# Editing a nanobody against a Mesonia periplasmic heavy metal sensor

The target is a periplasmic heavy metal sensor from Mesonia, possibly just one domain of it: MKSIISLLLIGFLTINIQAQEVLASEVTPQIEQQVENEVKILKNKLALTGKQESLIRLKLKNFGVKEQEIIKSSLQPEEKKKAVMALKQNEVLEMRNILTDAQYNQYVSMMLEKK

The starting nanobody, numbered sequentially rather than by an antibody scheme: QVQLVESGGGLVQAGGSLRLSCAASGRTYSIDAMGWFRQAQGKEREFVATISLSLGSTYYTNSVKGRFTISRDDATNTVYLQMNSLKPEDTAIYYCAAKGLPPGPSGGQAEFYDYWGQGTQVTVSS

A model of the two together, with the target as the first chain:
Amino acid sequence: MKSIISLLLIGFLTINIQAQEVLASEVTPQIEQQVENEVKILKNKLALTGKQESLIRLKLKNFGVKEQEIIKSSLQPEEKKKAVMALKQNEVLEMRNILTDAQYNQYVSMMLEKK
Amino acid sequence: QVQLVESGGGLVQAGGSLRLSCAASGRTYSIDAMGWFRQAQGKEREFVATISLSLGSTYYTNSVKGRFTISRDDATNTVYLQMNSLKPEDTAIYYCAAKGLPPGPSGGQAEFYDYWGQGTQVTVSS
Repeated sequence: MKSIISLLLIGFLTINIQAQEVLASEVTPQIEQQVENEVKILKNKLALTGKQESLIRLKLKNFGVKEQEIIKSSLQPEEKKKAVMALKQNEVLEMRNILTDAQYNQYVSMMLEKK
Repeated sequence: QVQLVESGGGLVQAGGSLRLSCAASGRTYSIDAMGWFRQAQGKEREFVATISLSLGSTYYTNSVKGRFTISRDDATNTVYLQMNSLKPEDTAIYYCAAKGLPPGPSGGQAEFYDYWGQGTQVTVSS
């Protein structure tokens, strides 16, 4: 019983470490620059705390990597565009988990006022 | 339909400056990013710079960073590319482009841009 549980935990940890390393290695200098530029703007406009800033930075890096994966995929161009749109919509929704209600309302207003 | 019209190209000596303009008209509420691509003779079109129309964040290819500045005039739906310290390697046709998606890694990928200008020639003499 303990040996089986230990093997599962070791396997689980190994998978998580490898997944985390792959994601980190796929953050390109371009993604880093884009994220830092966006975080600076969001910090200024939304008056982010240091904790919010760090969480948003990580989230935007992860979305940047996912968008890069879509770009590199074998999907047709129109399918890629739809996938990137869906990814961006999910990014906007997930910001609610980090921002206060007031900050989130302002954030959504910034994203929608162009349309 | 969105229409893009570039202007400001020309001949300039190395070390000089030019400012390109791109005026957008039509259904401009449907676009979220505008940018510049360039194509030198015999080469593939390459990304230069893009700007988010919602956040105002900007992105540049490495070879122009520190020399080129993309900006936007919100009142006139015009995007500018200020090109300083020009080099002969900057010689190309410059295209304005726009897309209905915010910038991100796709901001550097021409296939994601739905609208294109006719292009303006920039020639940098040595």

All structures and binding verdicts here are computed predictions, untested by experiment.

## 1. D32T+G56L+P102L+F112L

Would ordering D32T+G56L+P102L+F112L give us a better binder than the start, our first baseline? No, a far worse one is predicted.

In the baseline's CDR3, Phe112 rests against the target's Ile71, Lys80, Lys81 and Val84, and Pro102 against its Lys88. The variant cannot be placed reliably, so its contacts are unknown. Leucine may fill the aromatic ring's site poorly, but any of the edits could be responsible.

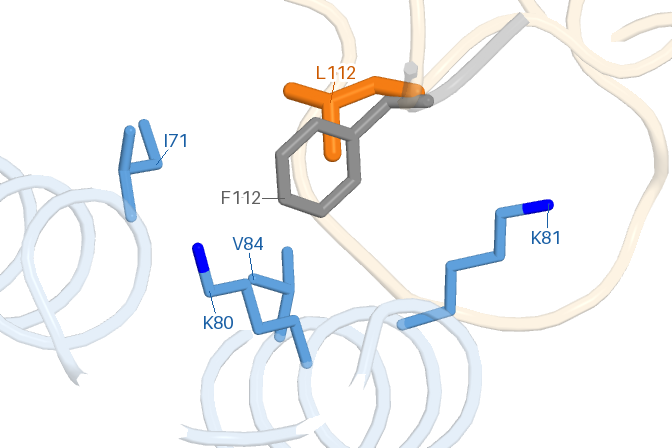
F112L, laid onto the baseline's pose near target Ile71, Lys80, Lys81 and Val84, with the old side chain gray, the new one orange and target residues blue. Here and below, any dashes link polar atoms that lie close in one sampled model; some don't hold up in repeat predictions, and the text doesn't count them.

## 2. D32K+Q109Y

Does D32K+Q109Y strengthen or weaken the complex? It strengthens the modelled complex and becomes the baseline.

Binder Tyr109 keeps glutamine's contact with target Ile71 and adds a hydrogen bond to target Gln68, as suits a ring with a polar tip. In CDR1, Lys32 only grazes the target, as aspartate does. Tyrosine looks the likelier contributor, though neither edit is tested alone.

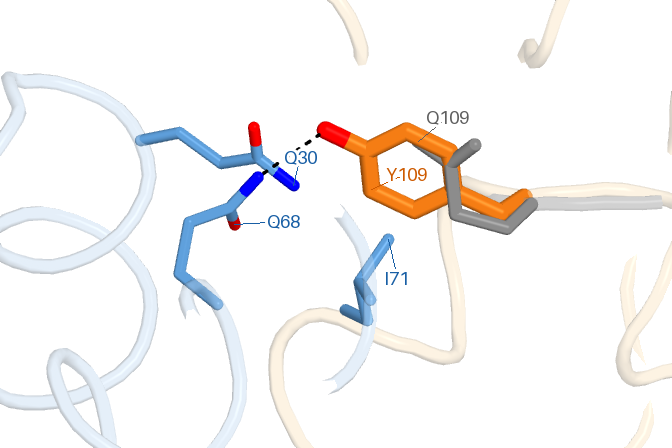
Q109Y beside target Gln30, Gln68 and Ile71.

## 3. G100R+P105I+G107S+G108L

Is G100R+P105I+G107S+G108L likely to harm binding? No, it is predicted to help, and these CDR3 edits are carried forward.

Where binder Pro105 meets the target's Gly64 and Glu67, isoleucine reaches its Ile31, Glu67 and Ile71, with backbone hydrogen bonds to its Gln34 and Glu67. Unlike proline, isoleucine has a backbone NH to donate. Binder Leu108 also settles against target Gln30, while Arg100 and Ser107 contribute little contact. Together these gains may outweigh the losses, which include binder Tyr109's hydrogen bond.

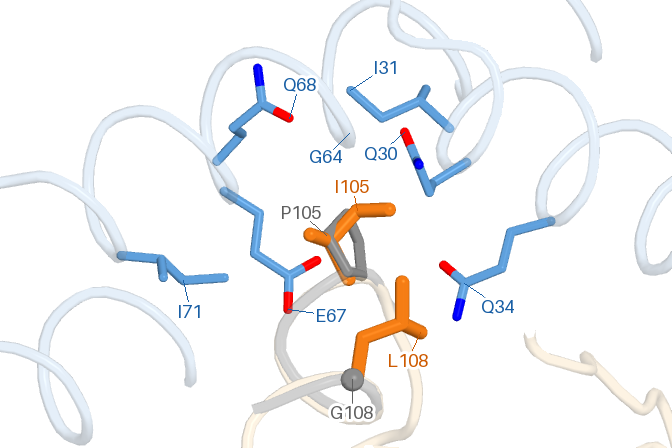
P105I and G108L among target Gln30, Ile31, Gln34, Glu67 and Ile71.

## 4. L55F+S57P+T58I+S106K

Is the L55F+S57P+T58I+S106K design worse at binding than the baseline? Yes, far worse in the prediction.

CDR2's contacts shift: Phe55 trades target Leu42 and Met111 for Ile41 and Lys45, and position 58's backbone bond moves from target Asn37 to Gln33. In CDR3, Lys106 replaces serine's hydrogen bonds to target Glu67 with a salt bridge. That charge pair apparently cannot offset the disturbed fit.

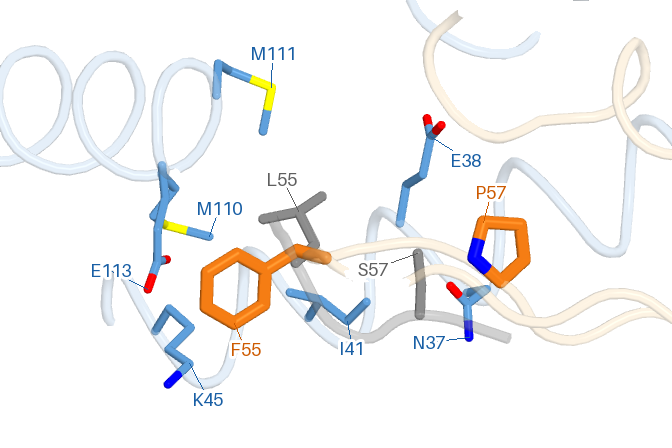
L55F and S57P near target Asn37, Ile41, Lys45 and Met110.

## 5. S54N+Y59I

Would S54N+Y59I get us a better binder? No, an equivalent one is expected, so the baseline stands.

In CDR2, Asn54 leans on target Met111, and Ile59 retains target Gln30 and Gln34 while losing Gln33. Binder Asp114 also loses its salt bridge to target Lys81. Gains and losses may cancel, and position 59 seems not to need a ring.

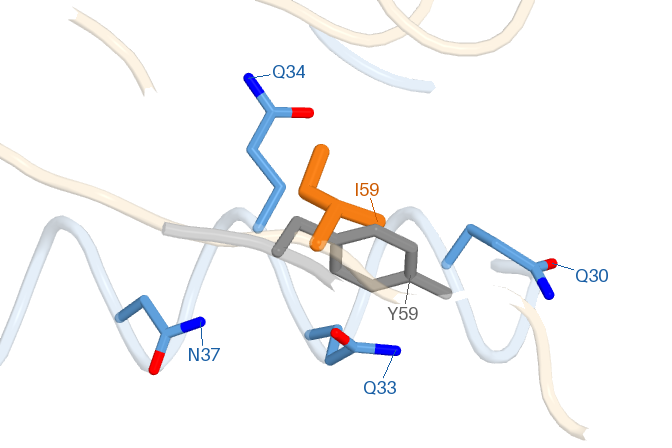
Y59I beside target Gln30, Gln33 and Gln34.

## 6. A33G+K99H

Does A33G+K99H tighten or loosen the complex? It is predicted to tighten it, and both edits join the baseline.

Neither binder position, 33 in CDR1 or 99 in CDR3, touches the target consistently before or after. Elsewhere, binder Pro103 gains target Glu38 and Met111, and binder Ile105 gains packing against target Gln34, while some other contacts lapse. A change in loop shape is plausible, but the contacts do not establish the cause.

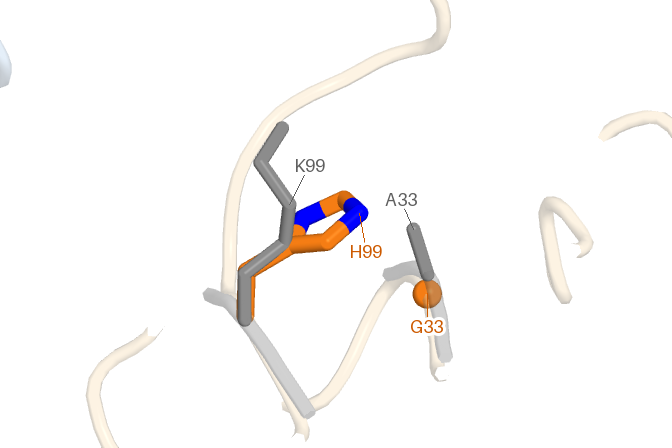
A33G and K99H, with no target residue near enough to draw.

## 7. I31F+S54T+S57R+I105L

Should we expect I31F+S54T+S57R+I105L to hurt binding? Yes, the predicted harm is large.

Binder Arg57 gains a salt bridge to target Glu38 and a hydrogen bond to target Gln34, and binder Leu105 keeps most of isoleucine's partners. However, binder Leu55 leaves target Leu42, and binder Pro103 leaves target Glu38. Arginine may crowd its neighbours, although the contacts hardly explain so large a drop.

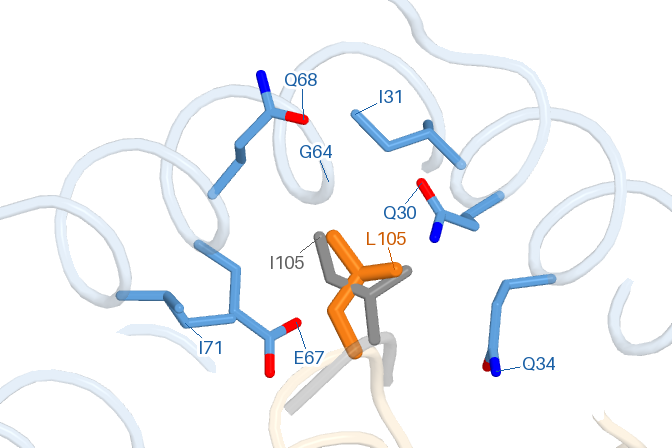
I105L among target Gln30, Ile31, Glu67, Gln68 and Ile71.

## 8. T58G+P103L

Does the T58G+P103L design bind less well than the baseline? Yes, it is computed to be worse.

Binder Gly58 preserves the backbone bond to target Asn37. Binder Pro103 lies against target Glu38 and Met111 and bonds through its backbone to target Lys88, whereas leucine gives up all of this and merely brushes the surface. That loss is the likelier explanation.

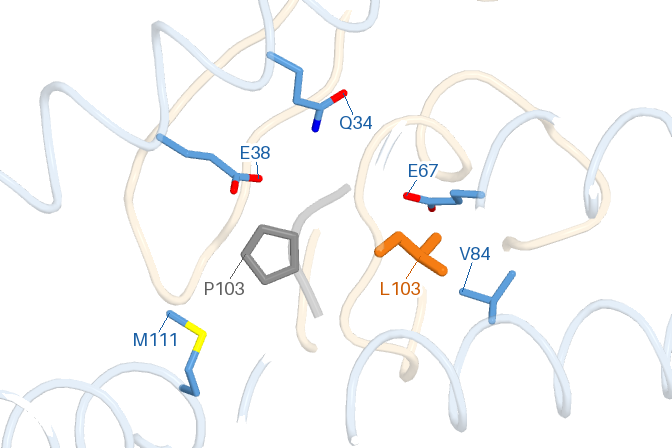
P103L near target Gln34, Glu38, Glu67, Val84 and Met111.

## 9. Y59N+D114S

Would ordering Y59N+D114S improve on what we have? No, the prediction is an equivalent binder, and neither edit is kept.

Binder Asn59 exchanges tyrosine's packing against a row of target glutamines for a hydrogen bond to one of them, Gln34. Binder Ser114 hydrogen-bonds to target Lys81 in place of aspartate's salt bridge. These polar patches seem to accept small polar partners.

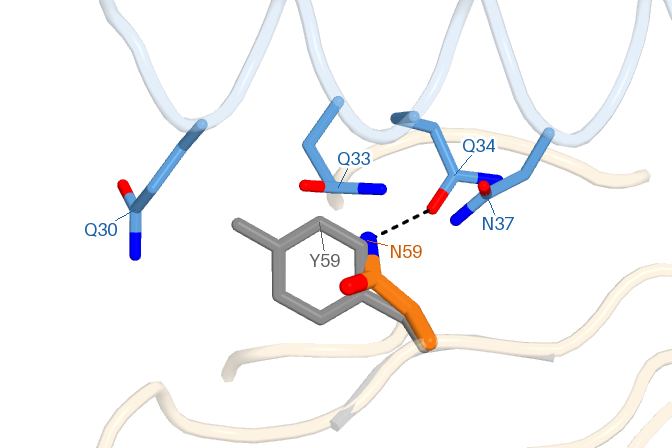
Y59N facing target Gln30, Gln33, Gln34 and Asn37.

## 10. I31L+T58S+L101E+S106T

Does I31L+T58S+L101E+S106T strengthen or weaken the complex? It weakens the predicted complex.

Binder Leu101 covers the target's nonpolar Val84 and Met85, while glutamate keeps only Met85 and brings a charge to that patch. Binder Thr106 touches target Glu67, Ile71 and Val84 but lacks serine's hydrogen bonds to Glu67. Either change could be costly, whereas the other edits alter little contact.

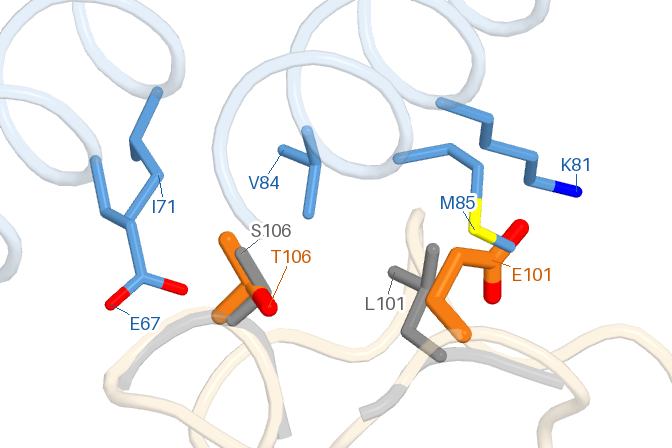
S106T and L101E near target Glu67, Ile71, Val84 and Met85.

## 11. L55Y+Y59H+S106Y+F112D

Is L55Y+Y59H+S106Y+F112D likely to damage binding? Yes, severe damage is predicted.

No dependable binding arrangement emerges, so we can reason only from the baseline. Aspartate at binder position 112 would put a charge beside target Ile71 and Val84, and tyrosine at 106 would add bulk where serine bonds to target Glu67. The CDR2 edits also replace contacting residues, so we cannot single out a cause.

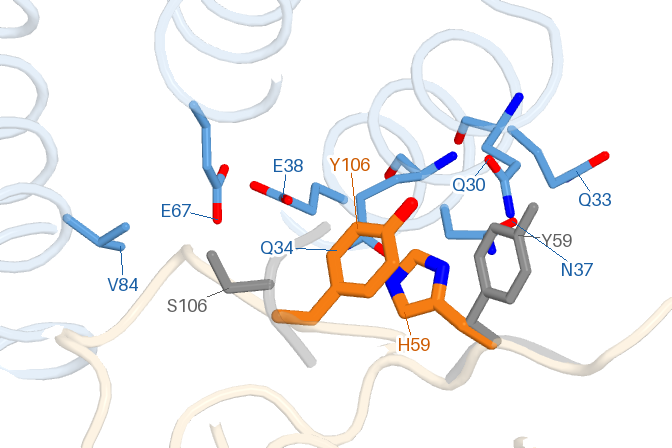
S106Y and Y59H, laid onto the baseline's pose near target Gln30, Gln34, Glu67 and Val84.

## 12. S57N+Y109W

Is the S57N+Y109W design a poorer binder than the baseline? No, they are predicted to be comparable, and the baseline stays.

Binder Asn57 meets target Asn37 and Glu38 just as serine does, and binder Trp109 takes over tyrosine's contact with target Ile71. The larger side chains find no new partners.

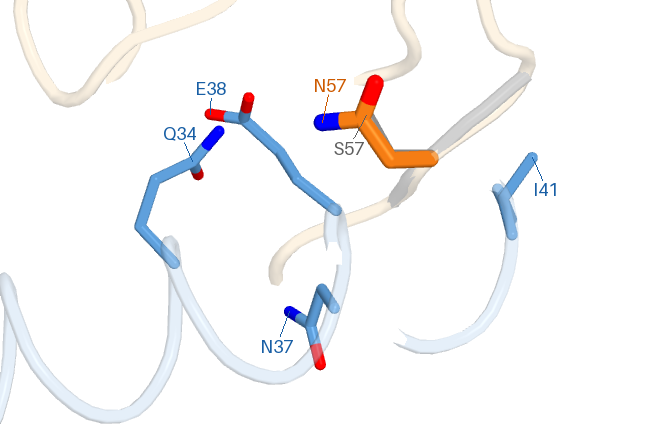
S57N beside target Asn37 and Glu38.

## 13. T58S+P102F

Would T58S+P102F buy us a better binder? No, the modelled binding is about equal, so neither edit is adopted.

Binder Ser58 retains the backbone bond to target Asn37. Replacing binder Pro102 with phenylalanine keeps target Lys88, loses Met85, and reaches the target's Val92, Met111 and Leu112. Wider hydrophobic contact does not guarantee a gain.

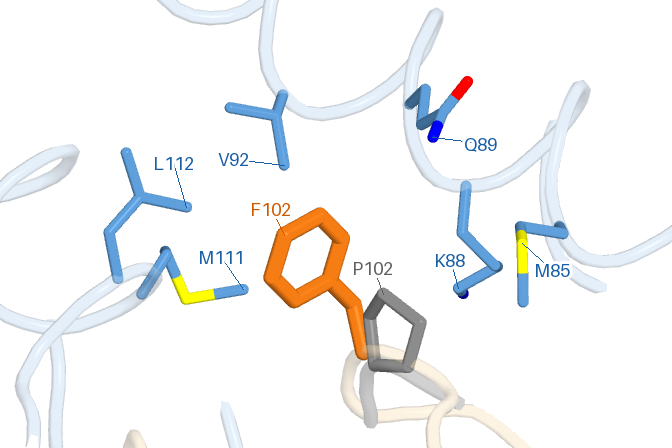
P102F among target Met85, Lys88, Val92, Met111 and Leu112.

## 14. Y29S+H99I+P103A+I105P

Does Y29S+H99I+P103A+I105P make the complex stronger or weaker? Neither, by prediction, and the baseline holds.

Binder Ala103 loses proline's packing but keeps the backbone bond to target Lys88. Binder Pro105 retreats to target Gly64 and Glu67, while hydrogen bonds return from binder Gly104 to target Gln34 and from binder Tyr109 to target Gln68. These may compensate for isoleucine's lost contacts.

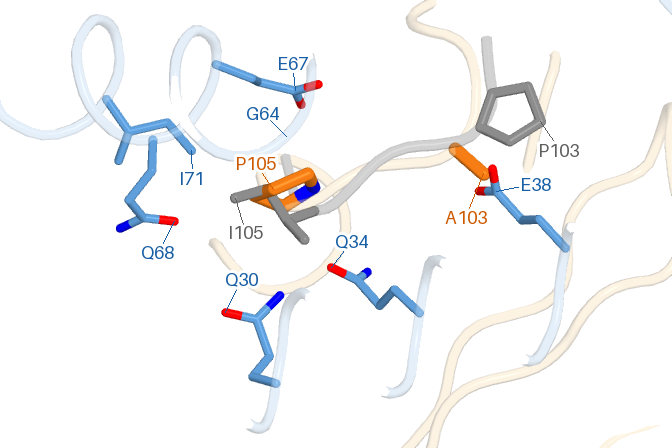
I105P and P103A near target Gln34, Glu38, Gly64, Glu67 and Gln68.

## 15. Y29S+H99T+L108F+A110E

Is Y29S+H99T+L108F+A110E likely to be harmful? Yes, weaker binding is expected.

Binder Phe108 touches target Gln30 as leucine does, and the other edited positions make little or no contact. Elsewhere, CDR2 gains hydrogen bonds but loses packing against target Leu42, Glu38 and Gln30. The effect may be indirect, since the edited residues' own contacts do not explain it.

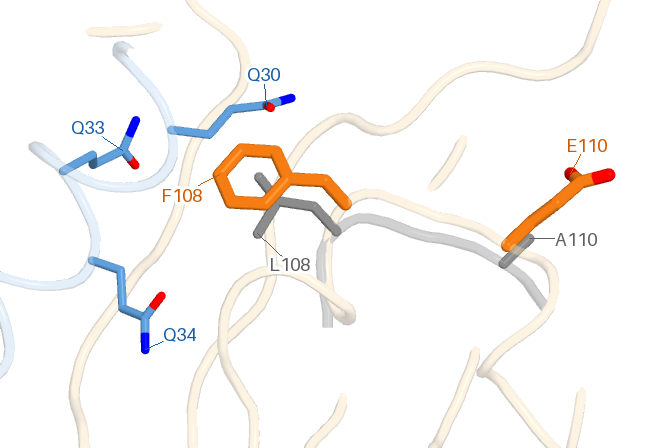
L108F and A110E near target Gln30, Gln33 and Gln34.

## What does this target want?

Design 6 is the best overall, combining D32K+A33G+K99H+G100R+P105I+G107S+G108L+Q109Y. It has a confidently modelled interface and is predicted to bind far better than the start.

Its sequence: QVQLVESGGGLVQAGGSLRLSCAASGRTYSIKGMGWFRQAQGKEREFVATISLSLGSTYYTNSVKGRFTISRDDATNTVYLQMNSLKPEDTAIYYCAAHRLPPGISSLYAEFYDYWGQGTQVTVSS

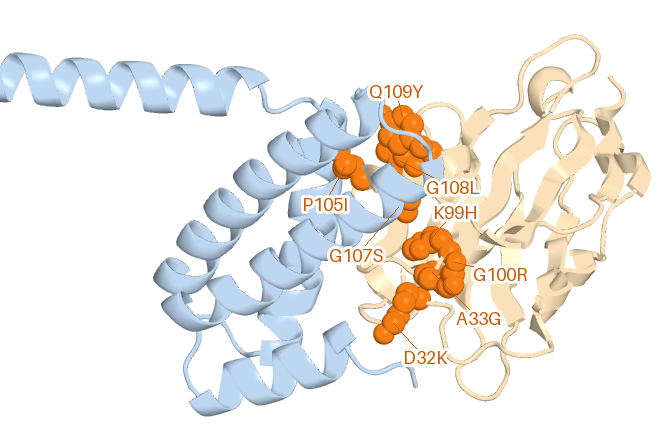
The whole final complex, with the target pale blue, the binder pale orange and side chains that differ from the start as orange spheres.

The predictions favor an interface led by CDR3, although edits always come in groups, so each residue's role is an inference. Nonpolar binder side chains cover the target's helices: Phe112 at Ile71 and Val84, Leu101 at Val84 and Met85, and an aromatic residue 109 at Ile71. Binder Ile105 makes broad contact, though proline there matches it alongside other edits. Binder position 106 favors serine, hydrogen-bonded to target Glu67, and position 103 a compact residue whose backbone reaches target Lys88. Binder Glu111 and Asp114 pair with target Lys80 and Lys81, with serine tolerated at 114.

In CDR2, the predictions favor Leu55 against target Ile41 and Leu42, a small polar residue at 57, and a backbone bond from 58 to target Asn37. Binder positions 59 and 102 are more permissive.

They argue against replacing binder Phe112, Ser106 or Leu55, since every design that does so fares worse. They also suggest avoiding a charge at binder position 57 or 101 and bulk at 103, even when an edit offers a new salt bridge.